# Mutational analysis of an antibody Fv designed against a GIY-YIG domain-containing protein

The target was a GIY-YIG domain-containing protein from a marine sediment metagenome, or possibly one domain of it.

Target sequence: MREKTFKNSPKGRSELPSRAGEYILLGKFGNEVYKGRTDNFRRKIKEHHYDKSKIFSYIKIKYGKEYNNDN

Starting Fv, numbered sequentially along each chain: VH: EVQLVESGAEVKKPGASVKVSCKASGYTSTDSVVTWVRQAPGQGLEWMGWIDPDDGETNYAQRLQGRVTMTTDTSTSTAYMELRSLRSDDTAVYYCARLDMELLFETGEYYEPWGQGTLVTVSS VL: DIQMTQSPSSLSASVGDRVTITCRASQSIGKDLNWYQQKPGKAPKLLISAASRLQSGVPSRFSGSGSGTDFTLTISSLQPDDFATYYCQQIYNDGATFGQGTKLEIK

A model of the two together, with the target as the first chain:
């Protein structure tokens, strides 16, 4: 299992892997805004970014062979 | 160890402006917002706003909209808070604070150093 | 603007007492609530994040609870080092307003 954090910016979103796993959206103070699971981080975080119902500044992902499942 | 060092105390007249600096040292990251908080003598903490050094985004307390400007200079790791049109009730200790986001992401530990505070006295 | 109301404004207590301080938000903030301790002449120190998450190096006699609008800081057995002023802070929606504070004095 691997973990990595990305900034919610055009560059940070483009660097997200197209992999399955769990993620946490974090606010500017490191507060948890949302957590979920997806089959594709890049697609899902892009959806959240344009949703506008969630304000988040960071994305922490957890991925690896443990998460290699169809959603 | 991460430290925030603020500029020295200031005495101002009503109507003037003040600009307080907050320099980060020992930091390995400049990504977290810098938050400004003030405290009038014998009073509680008042959030003033924050600035995101990454893109210059700011969020100011509504009471201070129009009178406050926050900026950063990333080359010197320094944040600034300028308060204009000073009045006697702006007399306060002004703090900066900054969460260590790199530590939080790597270890889950919450570490939020604060500056030592800058006393600004506005005397009529 | 989310208003944070602390209770009580001050209290006197003795070493060994159990102390409870409450904080109420004017709207639901989930668990986006911090507690700080401040001693005279010093900057505030973060004690608890996310309503109940005790920070490293903070004694286990401190605890926090609550979600939504009602939050509590508890000191289970008061020690001399705990006489200070305590503040709650909401961090919901990228704001950061504080309660008015609770001064804890030695009886």
């Amino acid at each position: 299992m691997r973990e990595k954090t990305f900034k919610n910016s055009p560059k940070g979103r483009s660097e997200l892997p197209s992999r399955a796993g769990e993620y946490i959206l974090l606010g500017k103070f490191g507060n948890e805004v949302y957590k979920g699971r997806t089959d594709n981080f890049r697609r899902k975080i892009k959806e959240h970014h344009y949703d506008k119902s969630k304000i988040f500044s960071y994305i922490k992902i957890k991925y690896g062979k443990e998460y290699n499942n169809d959603n | 160890e991460v430290q925030l060092v603020e500029s020295g105390a200031e005495v101002k007249k009503p109507g003037a402006s003040v600009k307080v600096s907050c320099k980060a040292s020992g930091y390995t990251s400049t990504d977290s917002v810098v938050t400004w908080v003030r405290q009038a003598p014998g009073q509680g903490l008042e959030w003033m706003g924050w600035i995101d050094p990454d893109d210059g985004e700011t969020n100011y307390a509504q009471r201070l909209q129009g009178r406050v400007t926050m900026t950063t200079d990333t080359s010197t790791s320094t944040a600034y808070m300028e308060l204009r049109s000073l009045r006697s009730d702006d007399t306060a200790v002004y703090y900066c604070a900054r969460l260590d986001m790199e530590l939080l992401f790597e270890t889950g530990e919450y570490y939020e150093p604060w500056g030592q505070g800058t006393l600004v006295t506005v005397s009529s | 603007d989310i208003q944070m109301t602390q209770s009580p404004s001050s209290l006197s207590a003795s070493v060994g007492d159990r102390v409870t301080i409450t904080c109420r938000a004017s709207q639901s903030i989930g668990k986006d609530l911090n507690w700080y301790q401040q001693k005279p002449g010093k900057a505030p120190k973060l004690l608890i994040s996310a309503a109940s998450r005790l920070q490293s190096g903070v004694p286990s006699r401190f605890s926090g609870s609550g979600s939504g609008t009602d939050f509590t800081l508890t000191i289970s057995s008061l020690q001399p080092d705990d006489f200070a002023t305590y503040y709650c802070q909401q961090i919901y929606n990228d704001g950061a307003t504080f309660g008015q504070g609770t001064k804890l004095e030695i009886k």

All structures were modeled, and the effects on binding were estimated from those models without being tested by experiment.

## Candidate 1: heavy Val33→Ile

Heavy Val33→Ile, in CDR-H1, produced a large predicted loss against the starting design, which remained the parent sequence. The valine had rested against target Lys28 and Phe29, but the mutant could not be placed reliably on the target. Isoleucine adds only one carbon, and no contacts were available to explain so large an effect.

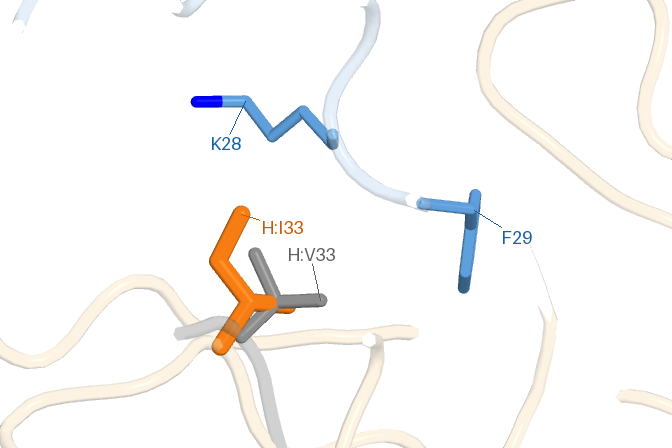
Heavy Val33→Ile overlaid on the parent pose, with the old side chain in gray, the new one in orange, and target Lys28 and Phe29 in blue. Each close-up shows one of several predicted models, with close polar atoms joined by dashes; the text goes by what most predictions agree on, which may be fewer bonds.

## Candidate 2: light Gly95→Ile

Light Gly95→Ile, in CDR-L3, was strongly disfavored by the calculation. The glycine had only grazed target Phe29, yet its replacement left no dependable model of the complex. Glycine allows backbone conformations that a β-branched residue resists, so the mutation may have distorted the loop.

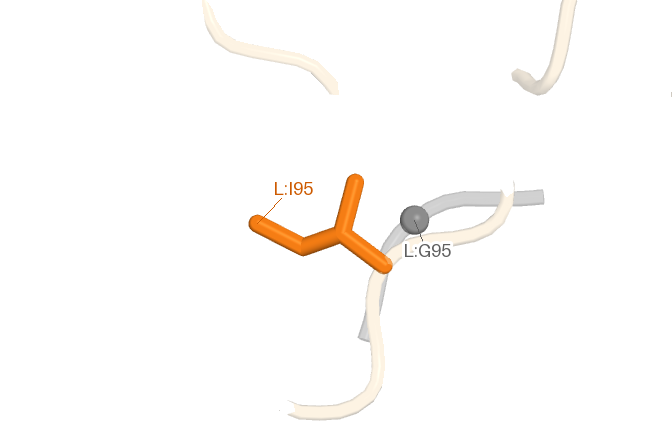
Light Gly95→Ile, with no target residue near enough to be drawn.

## Candidate 3: heavy Trp50→Glu and light Ile91→Met

Combining heavy Trp50→Glu in CDR-H2 with light Ile91→Met in CDR-L3 had a strongly negative predicted effect. The tryptophan had lain against target Lys28 and Phe29, and the isoleucine against target Phe29 and Asn31. The mutant's binding mode was uncertain. Disturbed packing around Phe29 was a plausible cause, although the two mutations could not be separated.

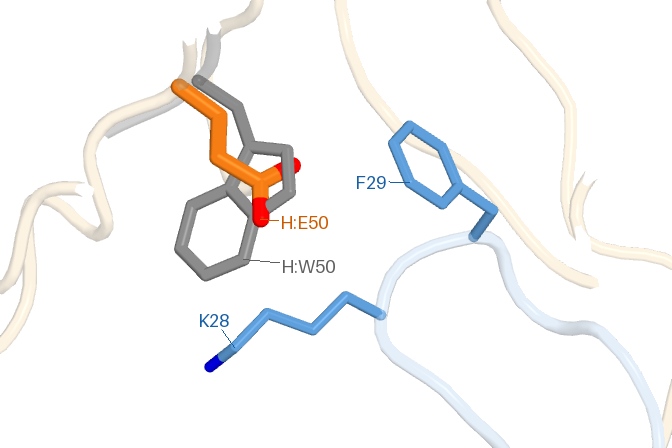
Heavy Trp50→Glu superposed on the parent pose, with target Lys28 and Phe29.

## Candidate 4: heavy Leu104→Glu and light Asp32→Gln

With heavy Leu104→Glu in CDR-H3 and light Asp32→Gln in CDR-L1, the Fv was predicted to bind far worse. The leucine had made marginal contact with target Gly30, while the aspartate had packed against target Asn31 and hydrogen-bonded to it. No reliable complex emerged to show whether the new charge, the longer glutamine or both were responsible.

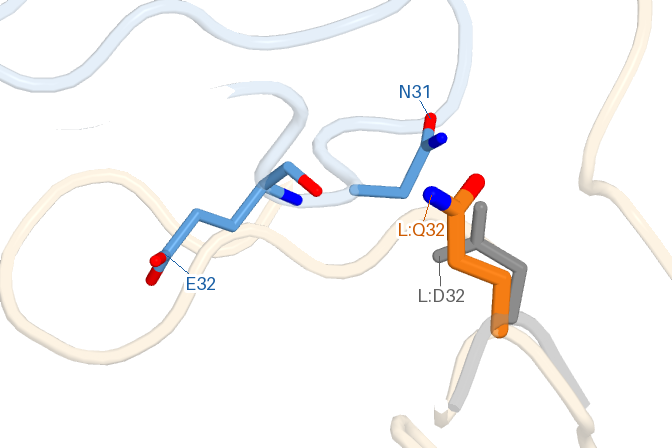
Light Asp32→Gln overlaid on the parent pose, with target Asn31 and Glu32.

## Candidate 5: heavy Val33→Ile and light Asp32→Ser

Heavy Val33→Ile together with light Asp32→Ser gave a large predicted gain, and both entered the parent sequence. Each position kept its partners: the isoleucine met target Lys28 and Phe29, and the serine retained the packing and hydrogen bond with target Asn31.

Elsewhere, heavy Asp55 gained a salt bridge to target Lys7, heavy Met101 reached Phe29, and light Ile91 formed a backbone hydrogen bond to Asn31. Heavy Tyr110 lost its hydrogen bond to the Phe29 backbone. Since Val33→Ile alone had been strongly disfavored, the gain appeared to require the serine, alone or in combination. A small, neutral side chain may have let the loops settle more closely.

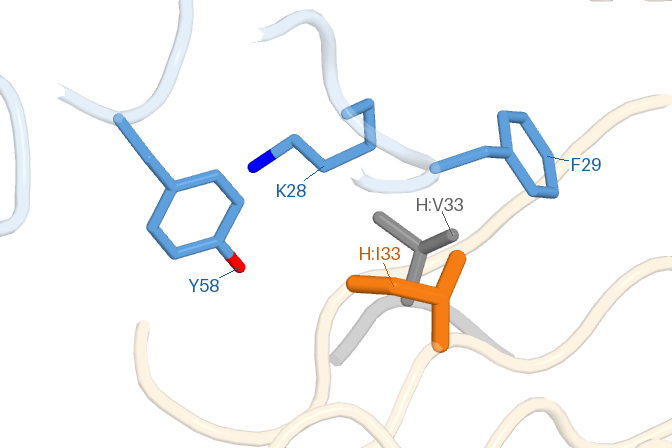
Heavy Val33→Ile beside target Lys28, Phe29 and Tyr58.

## Candidate 6: heavy Trp50→Leu

Heavy Trp50→Leu underperformed the new parent sequence in silico by a wide margin. The indole had spanned target Lys28 and Phe29, and without it the Fv had no well-defined placement. Hydrophobicity alone therefore seemed insufficient, probably because leucine lacks the broad, flat face that can cover a lysine chain and a phenyl ring together.

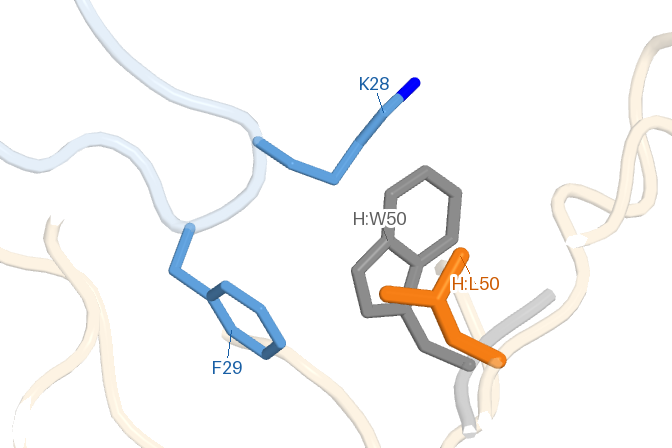
Heavy Trp50→Leu superposed on the parent pose, with target Lys28 and Phe29.

## Candidate 7: light Ile91→Ser

The predicted effect of light Ile91→Ser was strongly negative. Serine still touched target Phe29 and preserved the backbone hydrogen bond to target Asn31. Heavy Asp31 gained a backbone hydrogen bond to target Tyr58, but heavy Asp55 lost its salt bridge to target Lys7. That loss, and reduced nonpolar cover for Phe29, may have accounted for the result.

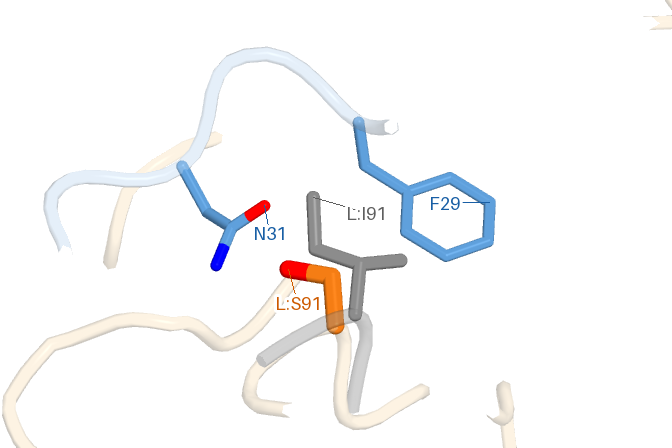
Light Ile91→Ser with target Phe29 and Asn31.

## Candidate 8: heavy Asp31→Leu

Heavy Asp31→Leu, in CDR-H1, was favored by the calculation and carried forward. Whereas the aspartate had scarcely reached target Tyr58, the leucine packed against it. An aliphatic side chain presumably suited the aromatic ring better than a carboxylate, which is costly to remove from water.

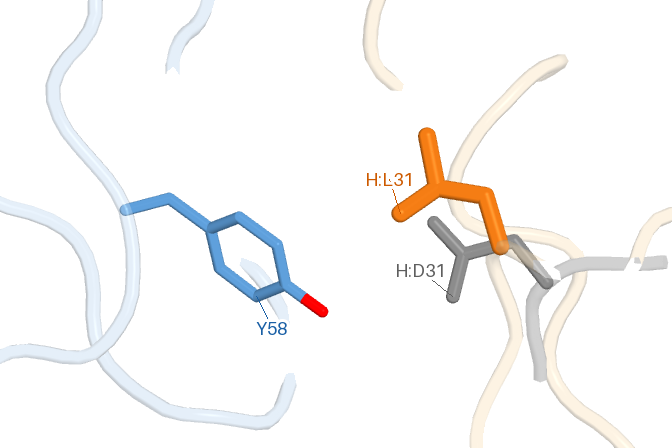
Heavy Asp31→Leu next to target Tyr58.

## Candidate 9: heavy Tyr110→Val

Heavy Tyr110→Val, in CDR-H3, left predicted binding essentially unchanged and was not retained. The tyrosine, whose hydrogen bond had disappeared in candidate 5, only brushed target Phe29, and the valine made no persistent target contact. The position thus appeared peripheral in this background.

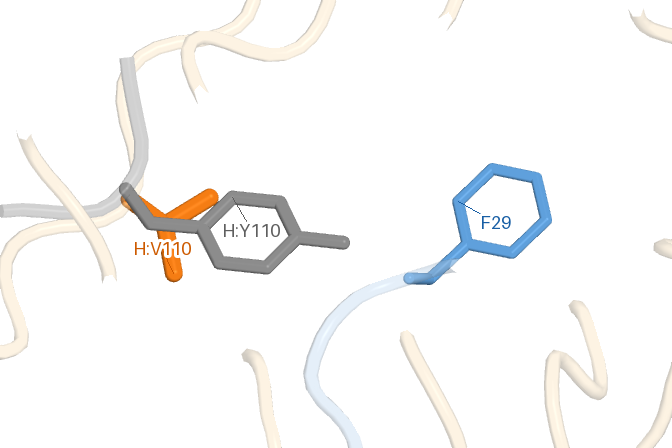
Heavy Tyr110→Val with target Phe29.

## Candidate 10: light Ile91→Val

Light Ile91→Val performed about as well as the parent sequence in silico, and isoleucine was kept. Valine no longer packed against target Asn31, but maintained the backbone hydrogen bond to it and the contact with target Phe29. Set beside the serine result, this suggested that branched, nonpolar character mattered more than exact length.

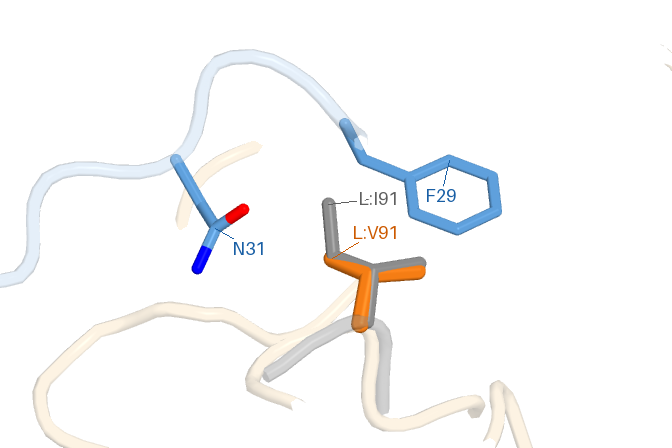
Light Ile91→Val beside target Phe29 and Asn31.

## Candidate 11: heavy Leu99→Tyr

A predicted loss followed heavy Leu99→Tyr in CDR-H3. Both side chains contacted target Phe29. In the mutant, heavy Asp52 gained packing against target Lys28, while heavy Met101 lost contact with target Tyr58. The larger, stiffer ring may have displaced its neighbors in the loop.

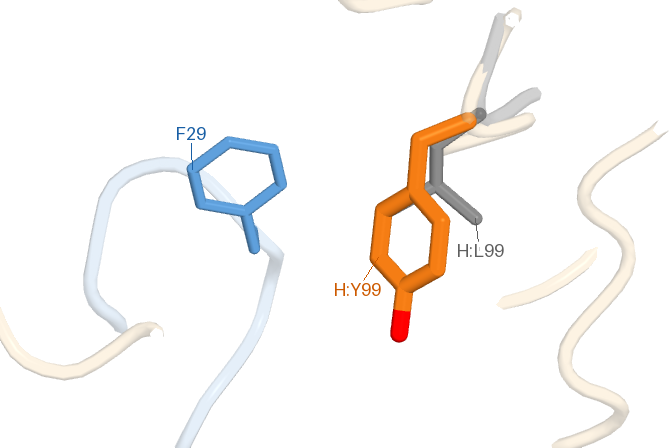
Heavy Leu99→Tyr next to target Phe29.

## Candidate 12: heavy Met101→Trp

The candidate bearing heavy Met101→Trp, in CDR-H3, was predicted to bind worse. Tryptophan kept the methionine's contacts with target Phe29 and Tyr58, extended to target Lys28 and Gly30, and hydrogen-bonded to the Lys28 backbone. These added contacts did not explain the decline, though strain from accommodating the indole was one possibility.

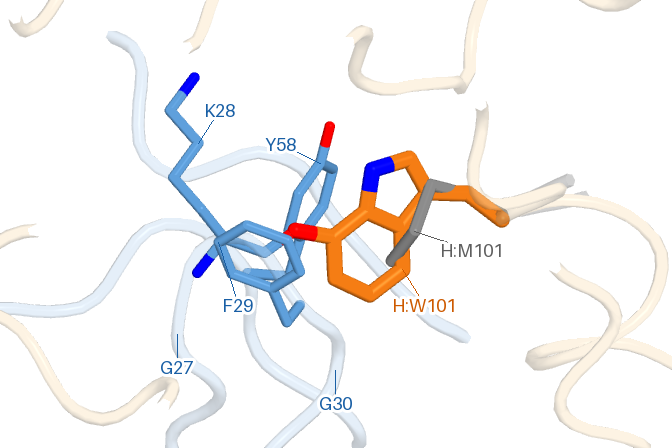
Heavy Met101→Trp among target Gly27, Lys28, Phe29, Gly30 and Tyr58.

## Candidate 13: light Ala96→His

The calculation disfavored light Ala96→His in CDR-L3. Histidine met target Phe29 as alanine had, but heavy Trp50 lost its packing against that ring, and heavy Phe105 lost contact with target Leu26. Extra bulk here seemed to unsettle the arrangement of the heavy-chain aromatics.

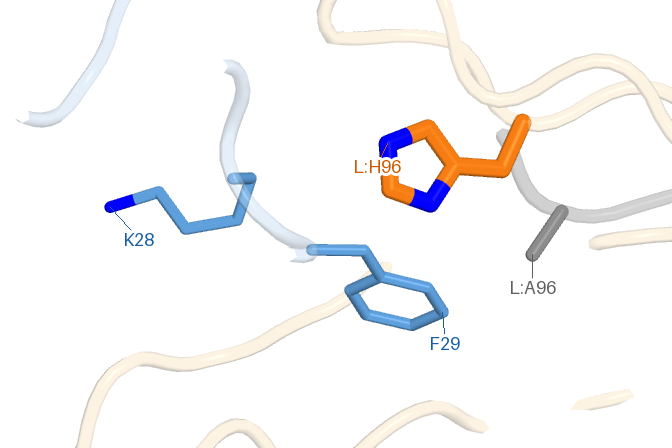
Light Ala96→His with target Lys28 and Phe29.

## Candidate 14: heavy Met101→Leu

Heavy Met101→Leu outperformed the parent sequence in silico and was adopted. Leucine preserved the contacts with target Phe29 and Tyr58, and heavy Leu104 and Phe105 now both packed against target Gly30. Being more compact than methionine or tryptophan, leucine may have allowed CDR-H3 to approach the backbone that this glycine leaves exposed.

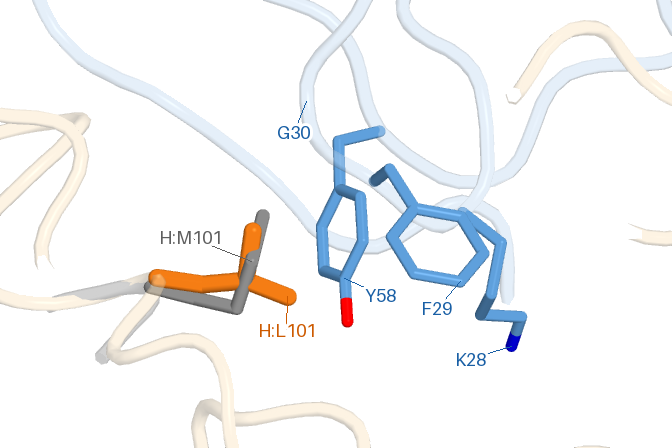
Heavy Met101→Leu among target Lys28, Phe29, Gly30 and Tyr58.

## Candidate 15: heavy Leu104→Ser and light Tyr92→Lys

Pairing heavy Leu104→Ser with light Tyr92→Lys, in CDR-L3, brought a large predicted loss. The leucine's packing against target Gly30 gave way to glancing serine contacts with target Glu3 and Lys60. The tyrosine had skimmed target Asn31 and Val33, whereas the lysine skimmed only Asn31. The Fv also shifted on the target, so that Phe29 gained heavy Trp47 as a partner and lost heavy Leu101. Removing a hydrophobic support from CDR-H3 could have caused this movement, but neither mutation was tested alone.

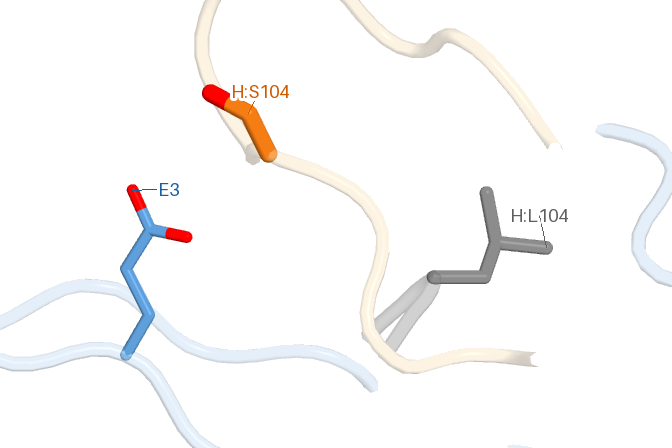
Heavy Leu104→Ser with target Glu3, the parent Fv being overlaid on the candidate's pose.

## Candidate 16: heavy Thr35→Trp

For heavy Thr35→Trp, in CDR-H1, the predicted effect was negative. The threonine had lain at the limit of contact with target Phe29, and the tryptophan packed against it directly. The contacts gave no reason for the loss, although an indole may have crowded an already well-surrounded ring.

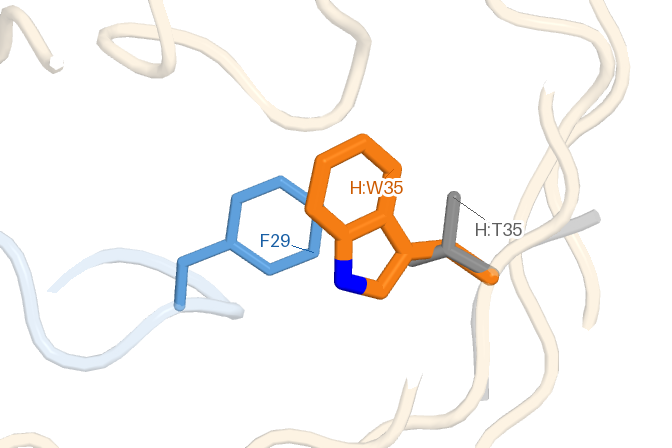
Heavy Thr35→Trp beside target Phe29.

## Candidate 17: heavy Ile33→Val and light Tyr92→Lys

The reversion heavy Ile33→Val, combined with light Tyr92→Lys, made no appreciable difference to predicted binding, and the parent sequence stood. Valine covered target Lys28 and Phe29 as isoleucine had, while the lysine replaced the tyrosine's faint contacts with a backbone hydrogen bond to target Asn31. Unless opposing effects canceled, both mutations were tolerated, which pointed tentatively to heavy Leu104→Ser as the liability in candidate 15.

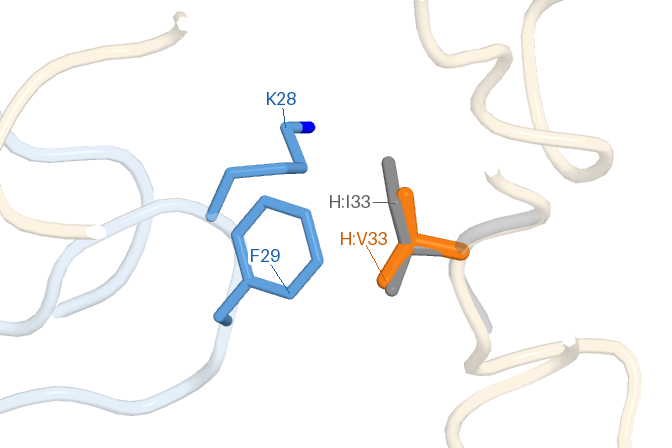
Heavy Ile33→Val with target Lys28 and Phe29.

## The resulting design and the preferences of the target

The best design overall was candidate 14, which carried heavy Asp31→Leu, Val33→Ile and Met101→Leu together with light Asp32→Ser. It was predicted to bind far better than the starting Fv, and its interface was modeled with confidence.

Final sequence: VH: EVQLVESGAEVKKPGASVKVSCKASGYTSTLSIVTWVRQAPGQGLEWMGWIDPDDGETNYAQRLQGRVTMTTDTSTSTAYMELRSLRSDDTAVYYCARLDLELLFETGEYYEPWGQGTLVTVSS VL: DIQMTQSPSSLSASVGDRVTITCRASQSIGKSLNWYQQKPGKAPKLLISAASRLQSGVPSRFSGSGSGTDFTLTISSLQPDDFATYYCQQIYNDGATFGQGTKLEIK

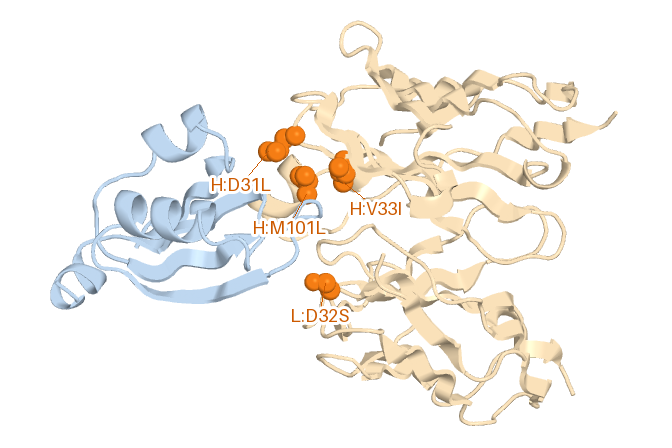
The whole final complex, with the target in pale blue, the Fv in pale orange and the side chains that differ from the start as orange spheres.

The predictions favored a closely fitted, nonpolar enclosure for target Phe29, formed by heavy Ile33, Trp50, Leu99 and Leu101 with light Ile91 and Ala96. Among the residues tried, they preferred a broad aromatic at heavy 50, leucine at heavy 99 and 101, isoleucine or valine at light 91, and small side chains at light 95 and 96. Heavy 33 accepted valine or isoleucine, depending on the background.

Around this center, the favored model placed heavy Leu31 against target Tyr58, heavy Leu104 against target Gly30, and heavy Phe105 across target Thr5, Leu26, Gly30 and Tyr58. Target Asn31 was hydrogen-bonded by the small, neutral light Ser32 and the backbone of light Ile91. Acidic residues complemented the target's lysines, with heavy Asp52, Asp54 and Asp55 meeting Lys7, and heavy Asp52 and Glu57 meeting Lys28, although these positions were never varied.

The calculations argued against bulky rings at heavy 35, 99 and 101 or light 96, against serine at light 91 and, less certainly, against polar residues at heavy 104. Overall, they favored keeping heavy Trp50 and completing the site with compact hydrophobic side chains, even where a larger residue would have touched more of the target.